Researcher: The target is the interferon regulatory factor-3 domain-containing protein from Crotalinae, possibly just one domain of it.

Target sequence: MFLPRPHCERKREEATVSLASSAFNPPNYQSGEVSPQAAEPAPEVTEISFSLSTDPNPVVRATTGPTEDYFLSLSIAYAGVVICEYLLPEGDFLITSVPAPMNGVVNCMKRVILPDPVKMANSAKQKAVQSLLNDLVKGIMVASNHEGIFILCRGNVCVSWSGFLAPEHQTKLENNTYQQLFKPRDFQAALEQHRQGLAPLPDHRIILYVGYELEGNKCMDRELIVIQMEQAFTIRLLSSSCSH

Starting minibinder: DERDRRTHEFTRFRFEMFATLEDLRDLAKNKDEDSEDREELREAYRRTREEFKEFRPEPGPPPDDSSEDDEKYIDLWEETLEYMEELLDELEKL

The two are predicted to dock like this:
Amino acid sequence: MFLPRPHCERKREEATVSLASSAFNPPNYQSGEVSPQAAEPAPEVTEISFSLSTDPNPVVRATTGPTEDYFLSLSIAYAGVVICEYLLPEGDFLITSVPAPMNGVVNCMKRVILPDPVKMANSAKQKAVQSLLNDLVKGIMVASNHEGIFILCRGNVCVSWSGFLAPEHQTKLENNTYQQLFKPRDFQAALEQHRQGLAPLPDHRIILYVGYELEGNKCMDRELIVIQMEQAFTIRLLSSSCSH
Amino acid sequence: DERDRRTHEFTRFRFEMFATLEDLRDLAKNKDEDSEDREELREAYRRTREEFKEFRPEPGPPPDDSSEDDEKYIDLWEETLEYMEELLDELEKL
Repeated sequence: MFLPRPHCERKREEATVSLASSAFNPPNYQSGEVSPQAAEPAPEVTEISFSLSTDPNPVVRATTGPTEDYFLSLSIAYAGVVICEYLLPEGDFLITSVPAPMNGVVNCMKRVILPDPVKMANSAKQKAVQSLLNDLVKGIMVASNHEGIFILCRGNVCVSWSGFLAPEHQTKLENNTYQQLFKPRDFQAALEQHRQGLAPLPDHRIILYVGYELEGNKCMDRELIVIQMEQAFTIRLLSSSCSH
Repeated sequence: DERDRRTHEFTRFRFEMFATLEDLRDLAKNKDEDSEDREELREAYRRTREEFKEFRPEPGPPPDDSSEDDEKYIDLWEETLEYMEELLDELEKL
């Protein structure tokens, strides 16, 4: 509460550092020498069985219980193709293109690694996605908890978002600014209003659009990397109301 | 309600602390000669440490409504603050 907003982070990192520094990801690059995120369940099998259920099969949604209400369902798409999906426990995550810098260092955030776009068929889009990944080293911080979904974007990449609390479709996110994008109580109130016929169905999804906000030849520049998030309890509640 | 406000404040604090930690790692790795960047990060660390005192529970059993998640985060924060101080100490030797 006492932290004034010096924005020193933003100032320091922005203009100058992005120019000089280890701009070129010191993390030995590709040191992840094979981070086959694309599906290989790294072991916690339970979590993987849930994230693999992306079809609209209601049975899968029925398996999340109250203790998992604030698990974060997260999917990542490159150029319109979903490339990975996760069901993450409640907590803090860093969505980034690089693995942790060094082992043995305390790390208070779990990392969600954006995979290399090596399987993309379109070579021009593959290069565009790779260029964005190079700018996502500092990445996007996300938290999911009973107060909702919180975000803080870092780096020089343009991110916009959509959700029922967004003032407009694809609202730009300010870099280095802590924001709450989803509020469970507001969603539940809006859903109740909808059930009474007083409001449209609220969108439970938070969708991040990472891309270049201006030209170029890409009519879908803002959709080169799309990250969709939703808290597990919303899927359960929507399953109930969609019955009729 | 008090738990909700506490969660919001904790989330903000964790994000700001992690951003400061990442910047300290980068500065230490690059051996940056810019003393203004070091001083800004030292000041960010001091503010983070002062704010941490507001969140650290007093010794004693936690309240019944205290979550294990809160206690886990507080332990992680202490470890992170200790590591940041180590990084700052290394930078002062430059």

Modeller: All structures and binding changes here are computed predictions, unconfirmed by measurement.

Researcher: Are the binder substitutions Phe15 to Leu and Thr80 to Arg expected to enhance or reduce affinity?

Modeller: Neither is expected, so the starting design remains the baseline. Phe15, in helix 1, lies against a largely hydrophobic patch of target strands. Leucine keeps target Met141, Leu152 and Tyr178 but no longer reaches Met109, Val142, Ala143 or Ile151, suggesting some tolerance for a smaller nonpolar group. Position 80, in helix 3, only grazes the target either way.

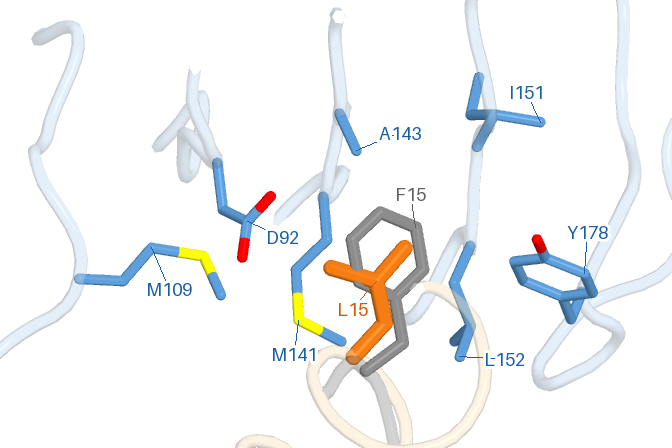
Phe15 to Leu near target Met141, Leu152 and Tyr178, with the old side chain gray, the new one orange and target residues blue. These views use one predicted model apiece and draw its polar contacts as dashes; a bond that most other predictions lack is treated as absent in the text.

Researcher: Summarise the effect of Phe18 to Ile, Asn30 to His and Arg47 to Lys.

Modeller: Predicted binding is essentially unaltered. In helix 1, Phe18 covers target Leu94, Met109 and Met141, whereas isoleucine retains only Met141, so the ring seems dispensable. Positions 30 and 47 make no lasting target contact.

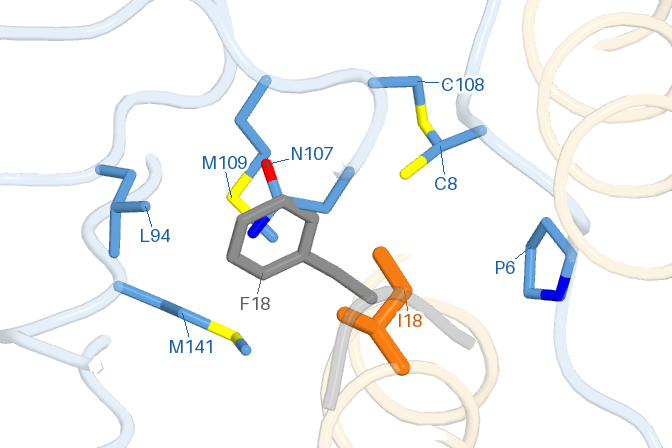
Phe18 to Ile near target Leu94, Met109 and Met141.

Researcher: With Arg12 to Ser, Asp23 to His and Glu40 to Trp, is binding more or less avid?

Modeller: Less avid, the prediction says. Asp23, in helix 1, forms salt bridges with target Lys138 and Arg154, and histidine loses both, which is the likeliest cause. Ser12 still rests on target Tyr178, and position 40 stays off the interface.

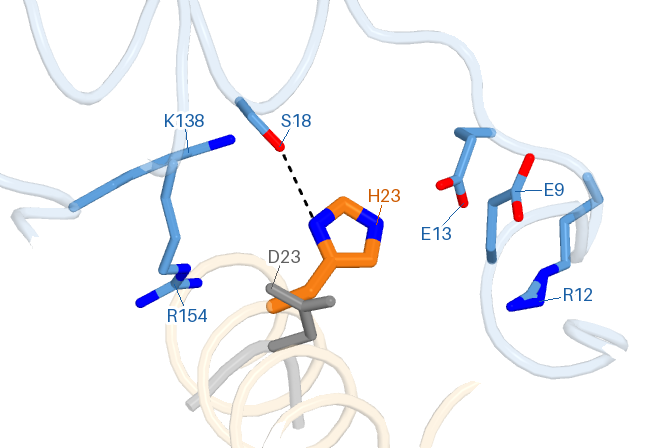
Asp23 to His near target Lys138 and Arg154.

Researcher: Do Glu22 to Gln and Leu76 to Trp do anything to binding?

Modeller: Not really, they are predicted to be neutral. Glu22 only brushes target Arg111 and Arg154. Glutamine hydrogen-bonds to that Arg154 and the target's Lys138 backbone, with no evident benefit. Position 76 remains away from the target.

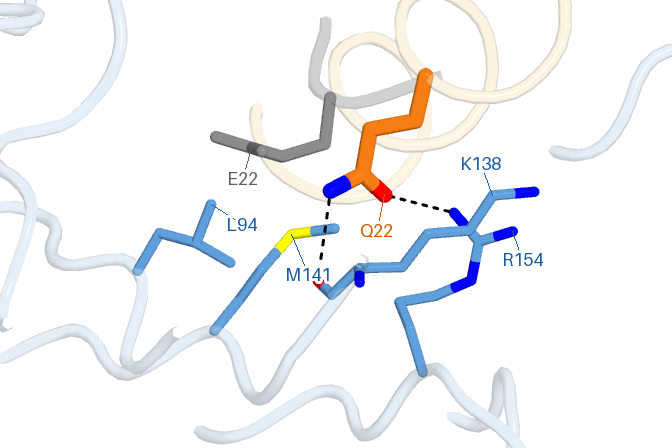
Glu22 to Gln near target Lys138 and Arg154.

Researcher: Do Arg3 to Tyr and Asp23 to Ile reduce the binder's hold?

Modeller: Yes, the predicted hold is reduced. Isoleucine cannot pair with target Lys138 and Arg154, and binder Phe18 also slips off target Leu94 and Met141. Neither residue at position 3 engages the target, so the missing acid is again the main suspect.

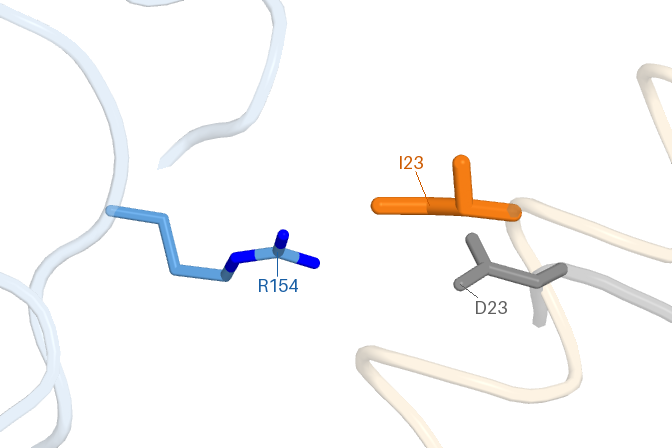
Asp23 to Ile near target Arg154.

Researcher: Should Asp4 to Ser with Lys29 to Leu enhance or reduce affinity?

Modeller: It is expected to enhance it, and this design becomes the baseline. Asp4, early in helix 1, bonds to target His146 and Arg185 but crowds the like-charged Glu147. Serine gives up those bonds and hydrogen-bonds to that glutamate instead. At the helix's far end, Lys29 had no steady partner, while leucine settles against Pro101 and Val105 in a target loop. Relieved repulsion, added hydrophobic contact or both could be responsible.

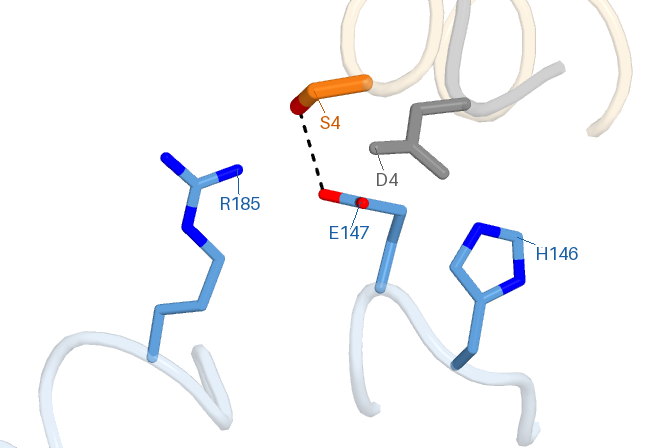
Asp4 to Ser near target His146, Glu147 and Arg185.

Researcher: What follows from Phe18 to Ser, Thr48 to Ser and Leu94 to Gln in the binder?

Modeller: About the same predicted binding, though in a different pose. Phe18 touches target Cys108 and Met109, while the little serine touches Met109 and Met141, again suggesting bulk is optional. The binder's terminal residue loses its contact with target Val105, and position 48 has none to lose.

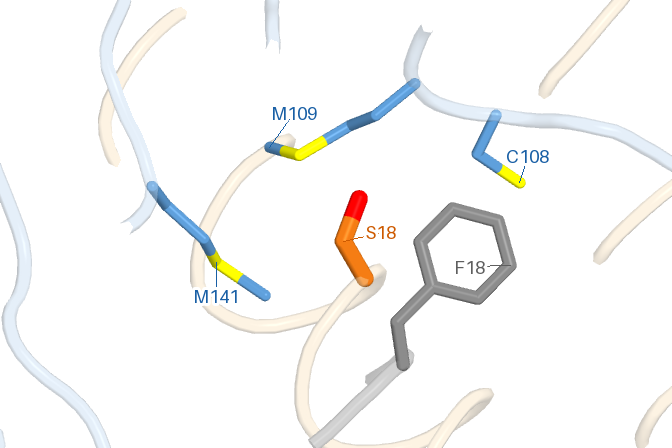
Phe18 to Ser near target Cys108, Met109 and Met141.

Researcher: Does Ser4 to Ala with Phe15 to Met bind more or less avidly than the baseline?

Modeller: About equally, as modelled. Methionine, long and nonpolar, preserves most of the ring's contacts, missing target Asp92 and Ala143. Alanine cannot keep the side-chain hydrogen bond to target Glu147, but the binder's first residues gain backbone bonds to target Thr16 and Val17, which may compensate.

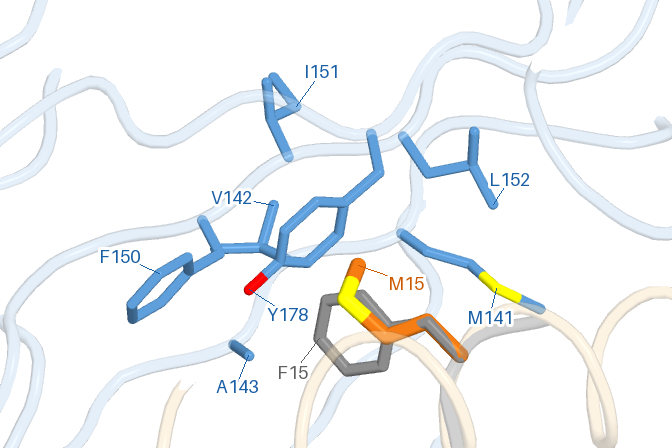
Phe15 to Met near target Met141, Phe150, Leu152 and Tyr178.

Researcher: Do His8 to Gln, Phe18 to Thr and Thr48 to Ser affect binding?

Modeller: Yes, they are predicted to weaken it. In helix 1, Gln8 keeps histidine's contacts with target Glu147 and Phe150 but loses the hydrogen bond to Gln180. Binder Leu87 also leaves target Val106 and Cys108. Thr18 touches the same methionines that serine did, and position 48 remains distant, so the other losses may matter more.

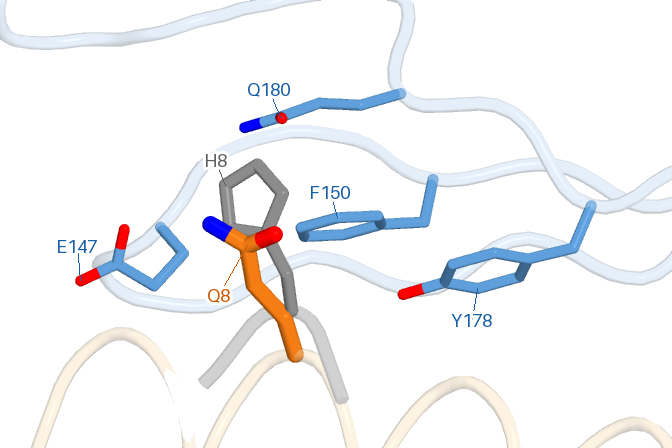
His8 to Gln near target Glu147, Phe150 and Gln180.

Researcher: Is the hold loosened by Phe15 to Leu, Leu21 to Lys and Asp23 to Ser?

Modeller: Yes, the computed hold is weaker and the pose differs. Ser23 offers one hydrogen bond to target Arg154 in place of the salt bridges. Leu15 covers less of the hydrophobic patch, and position 21 moves from grazing target Cys108 to touching Val17. Since Leu15 was tolerated earlier, suspicion falls on the lost acid, though it is not isolated.

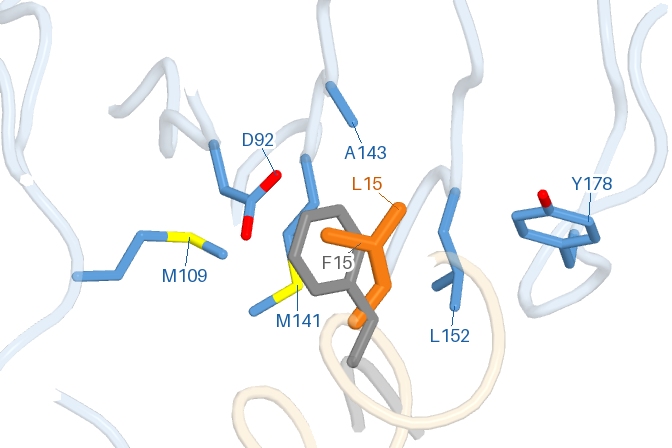
Phe15 to Leu near target Asp92, Ala143, Leu152 and Tyr178.

Researcher: Are Phe15 to Pro and Glu16 to Leu expected to raise or lower affinity?

Modeller: They are expected to lower it greatly, and no reliable bound arrangement emerges. Glu16 had no steady target partner. Proline removes the ring from the hydrophobic patch and lacks the backbone NH a helix needs, so it plausibly damages both the packing and helix 1.

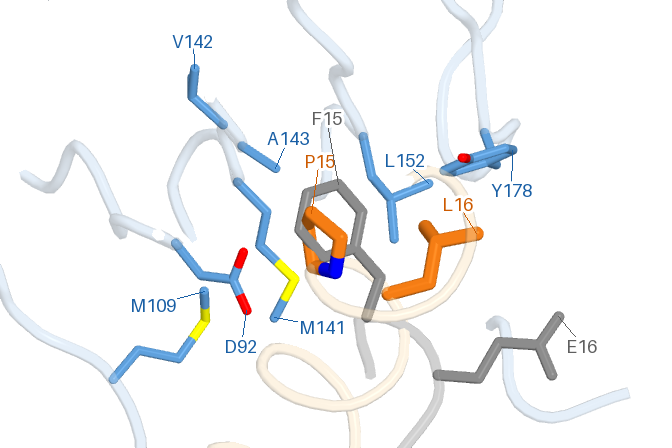
Phe15 to Pro and Glu16 to Leu, overlaid on the earlier pose near target Met141, Leu152 and Tyr178.

Researcher: Summarise the consequence of binder Arg12 to Tyr, Tyr45 to His and Leu91 to Glu.

Modeller: Reduced predicted binding, in another pose. Tyr12 keeps arginine's contact with target Tyr178 and adds the target's Arg10 and Arg12. Glu91 loses a faint contact with target Val105, and position 45 has none. These contacts don't explain the decline.

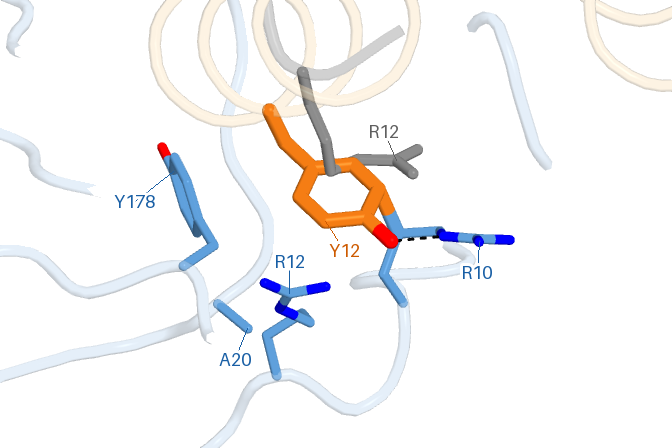
Binder Arg12 to Tyr near the target's Arg10, Arg12 and Tyr178.

Researcher: Do His8 to Phe, Arg14 to Asn and Arg25 to Gln make binding more or less avid?

Modeller: More avid in the prediction, making this the baseline. Phe8 gives up target Glu147 and the hydrogen bond to Gln180, but packs with the aromatic Phe150 and Tyr178. Asn14 surrenders a salt bridge to target Asp92. Further along helix 1, Arg25 sat near the like-charged target Arg111; glutamine removes that repulsion and hydrogen-bonds to the target backbone at Val105 and Val106. No substitution can be credited alone.

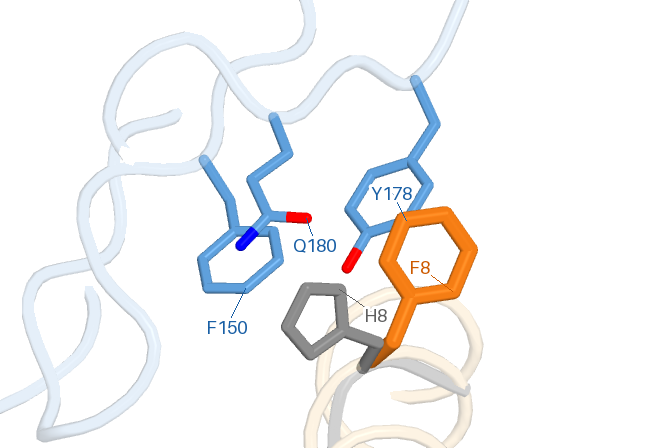
His8 to Phe near target Phe150, Tyr178 and Gln180.

Researcher: Does binding change with Phe15 to Asn, Glu22 to Asp and Glu79 to Gln?

Modeller: Yes, it is predicted to weaken drastically, with no dependable pose. A small polar amide probably suits the hydrophobic patch poorly, whereas leucine and methionine could serve. Shortening Glu22 may also disturb its salt bridge to target Arg111. Glu79 had no steady target contact.

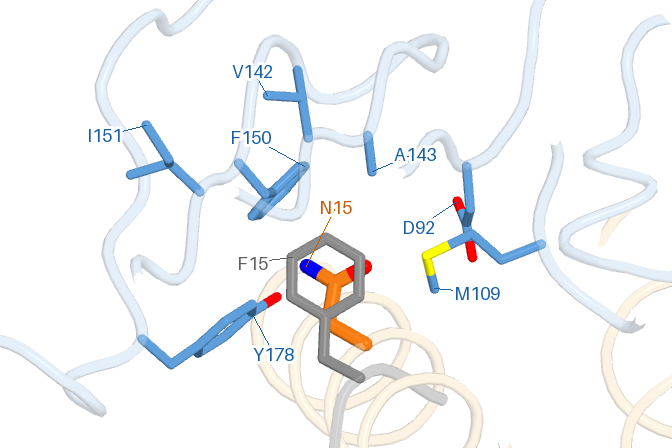
Phe15 to Asn, overlaid on the earlier pose near target Val142, Phe150, Ile151 and Tyr178.

Researcher: Do Phe18 to Lys and Gln25 to Leu reduce the hold?

Modeller: Yes, the modelled hold is reduced. Lys18 gains a salt bridge to target Asp92 but, of the ring's nonpolar partners, keeps only Met109. Leu25 touches target Pro101 and loses glutamine's hydrogen bonds to the loop backbone. Either those lost bonds or a charge beside a greasy surface could be the cost.

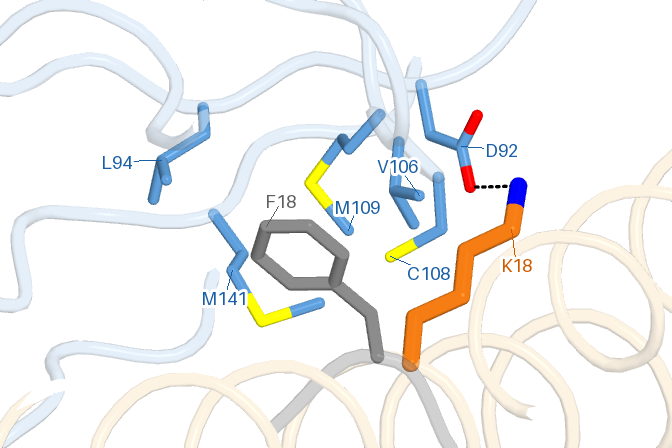
Phe18 to Lys near target Asp92, Met109 and Met141.

Researcher: Should binder Leu76 to Ser and Leu94 to Met enhance or reduce affinity?

Modeller: Neither, according to the prediction. Position 76 stays clear of the target, and position 94 loses only a glancing contact with target Asn103, so little changes at the interface.

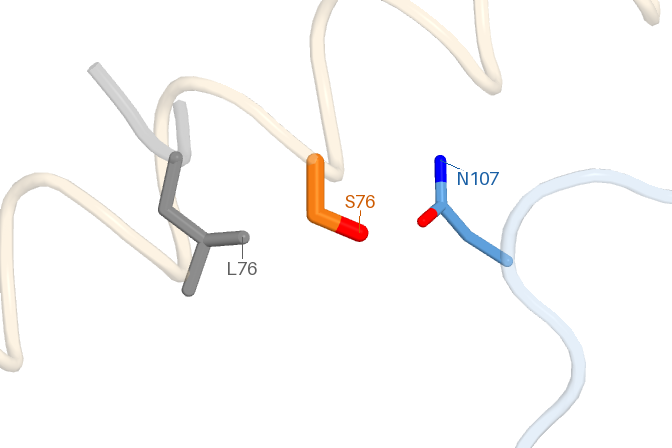
Leu76 to Ser with target Asn107.

Researcher: What is the consequence of Phe8 to His and Phe18 to Ser?

Modeller: Enhanced predicted binding, so both are kept. The restored His8 leaves target Tyr178 and Gln180, stays on Phe150 and hydrogen-bonds to Glu147. Ser18 retains only target Met109 and Met141. As the pose shifts, binder Asn14 bonds to the target's Cys108 backbone, while binder Leu29 and Glu79 reach target Met102 and Val106, respectively. The smaller residue may let that loop sit closer, but Ser18 brought no gain earlier, so the benefit probably depends on its companions.

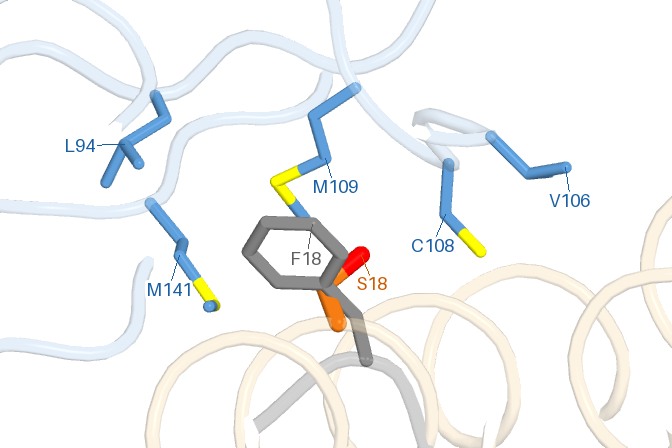
Phe18 to Ser near target Val106, Met109 and Met141.

Researcher: Which design is best overall?

Modeller: This last one, predicted to bind far better than the start, with a confidently modelled interface. It carries Asp4 to Ser, Arg14 to Asn, Phe18 to Ser, Arg25 to Gln and Lys29 to Leu.

Final sequence: DERSRRTHEFTRFNFEMSATLEDLQDLALNKDEDSEDREELREAYRRTREEFKEFRPEPGPPPDDSSEDDEKYIDLWEETLEYMEELLDELEKL

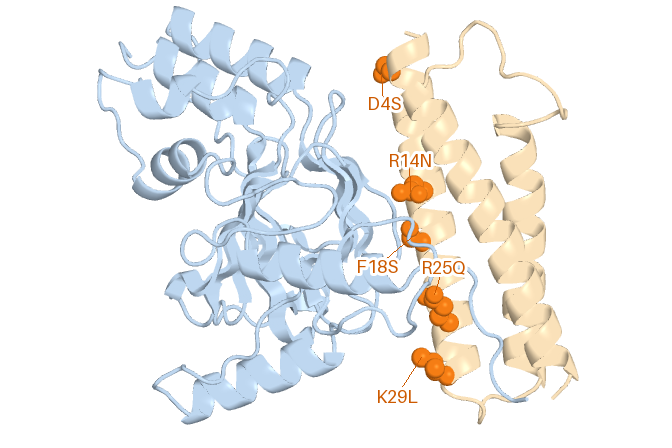
The final complex, with the target pale blue, the binder pale orange and side chains that differ from the start as orange spheres.

Researcher: What does this target want from a binder?

Modeller: The predictions favor an interface carried by helix 1, with helix 3 assisting at target Val105, Val106 and Cys108. Binder position 15 wants a large nonpolar side chain against target Met141, Phe150, Leu152 and Tyr178: phenylalanine, or possibly methionine or leucine. Position 23 wants aspartate facing target Lys138 and Arg154, since every design replacing it fared worse.

With less certainty, because substitutions came together, they favor Ser4 and His8 bonding to target Glu147, Asn14 beside target Asp92 and Cys108, and a small serine at 18. Along the target's Pro101 loop, they favor neutral, polar Gln25 and hydrophobic Leu29.

They argue against proline or asparagine at binder position 15 and, more tentatively, lysine at 18, leucine at 25 and like charges next to target Glu147 or Arg111.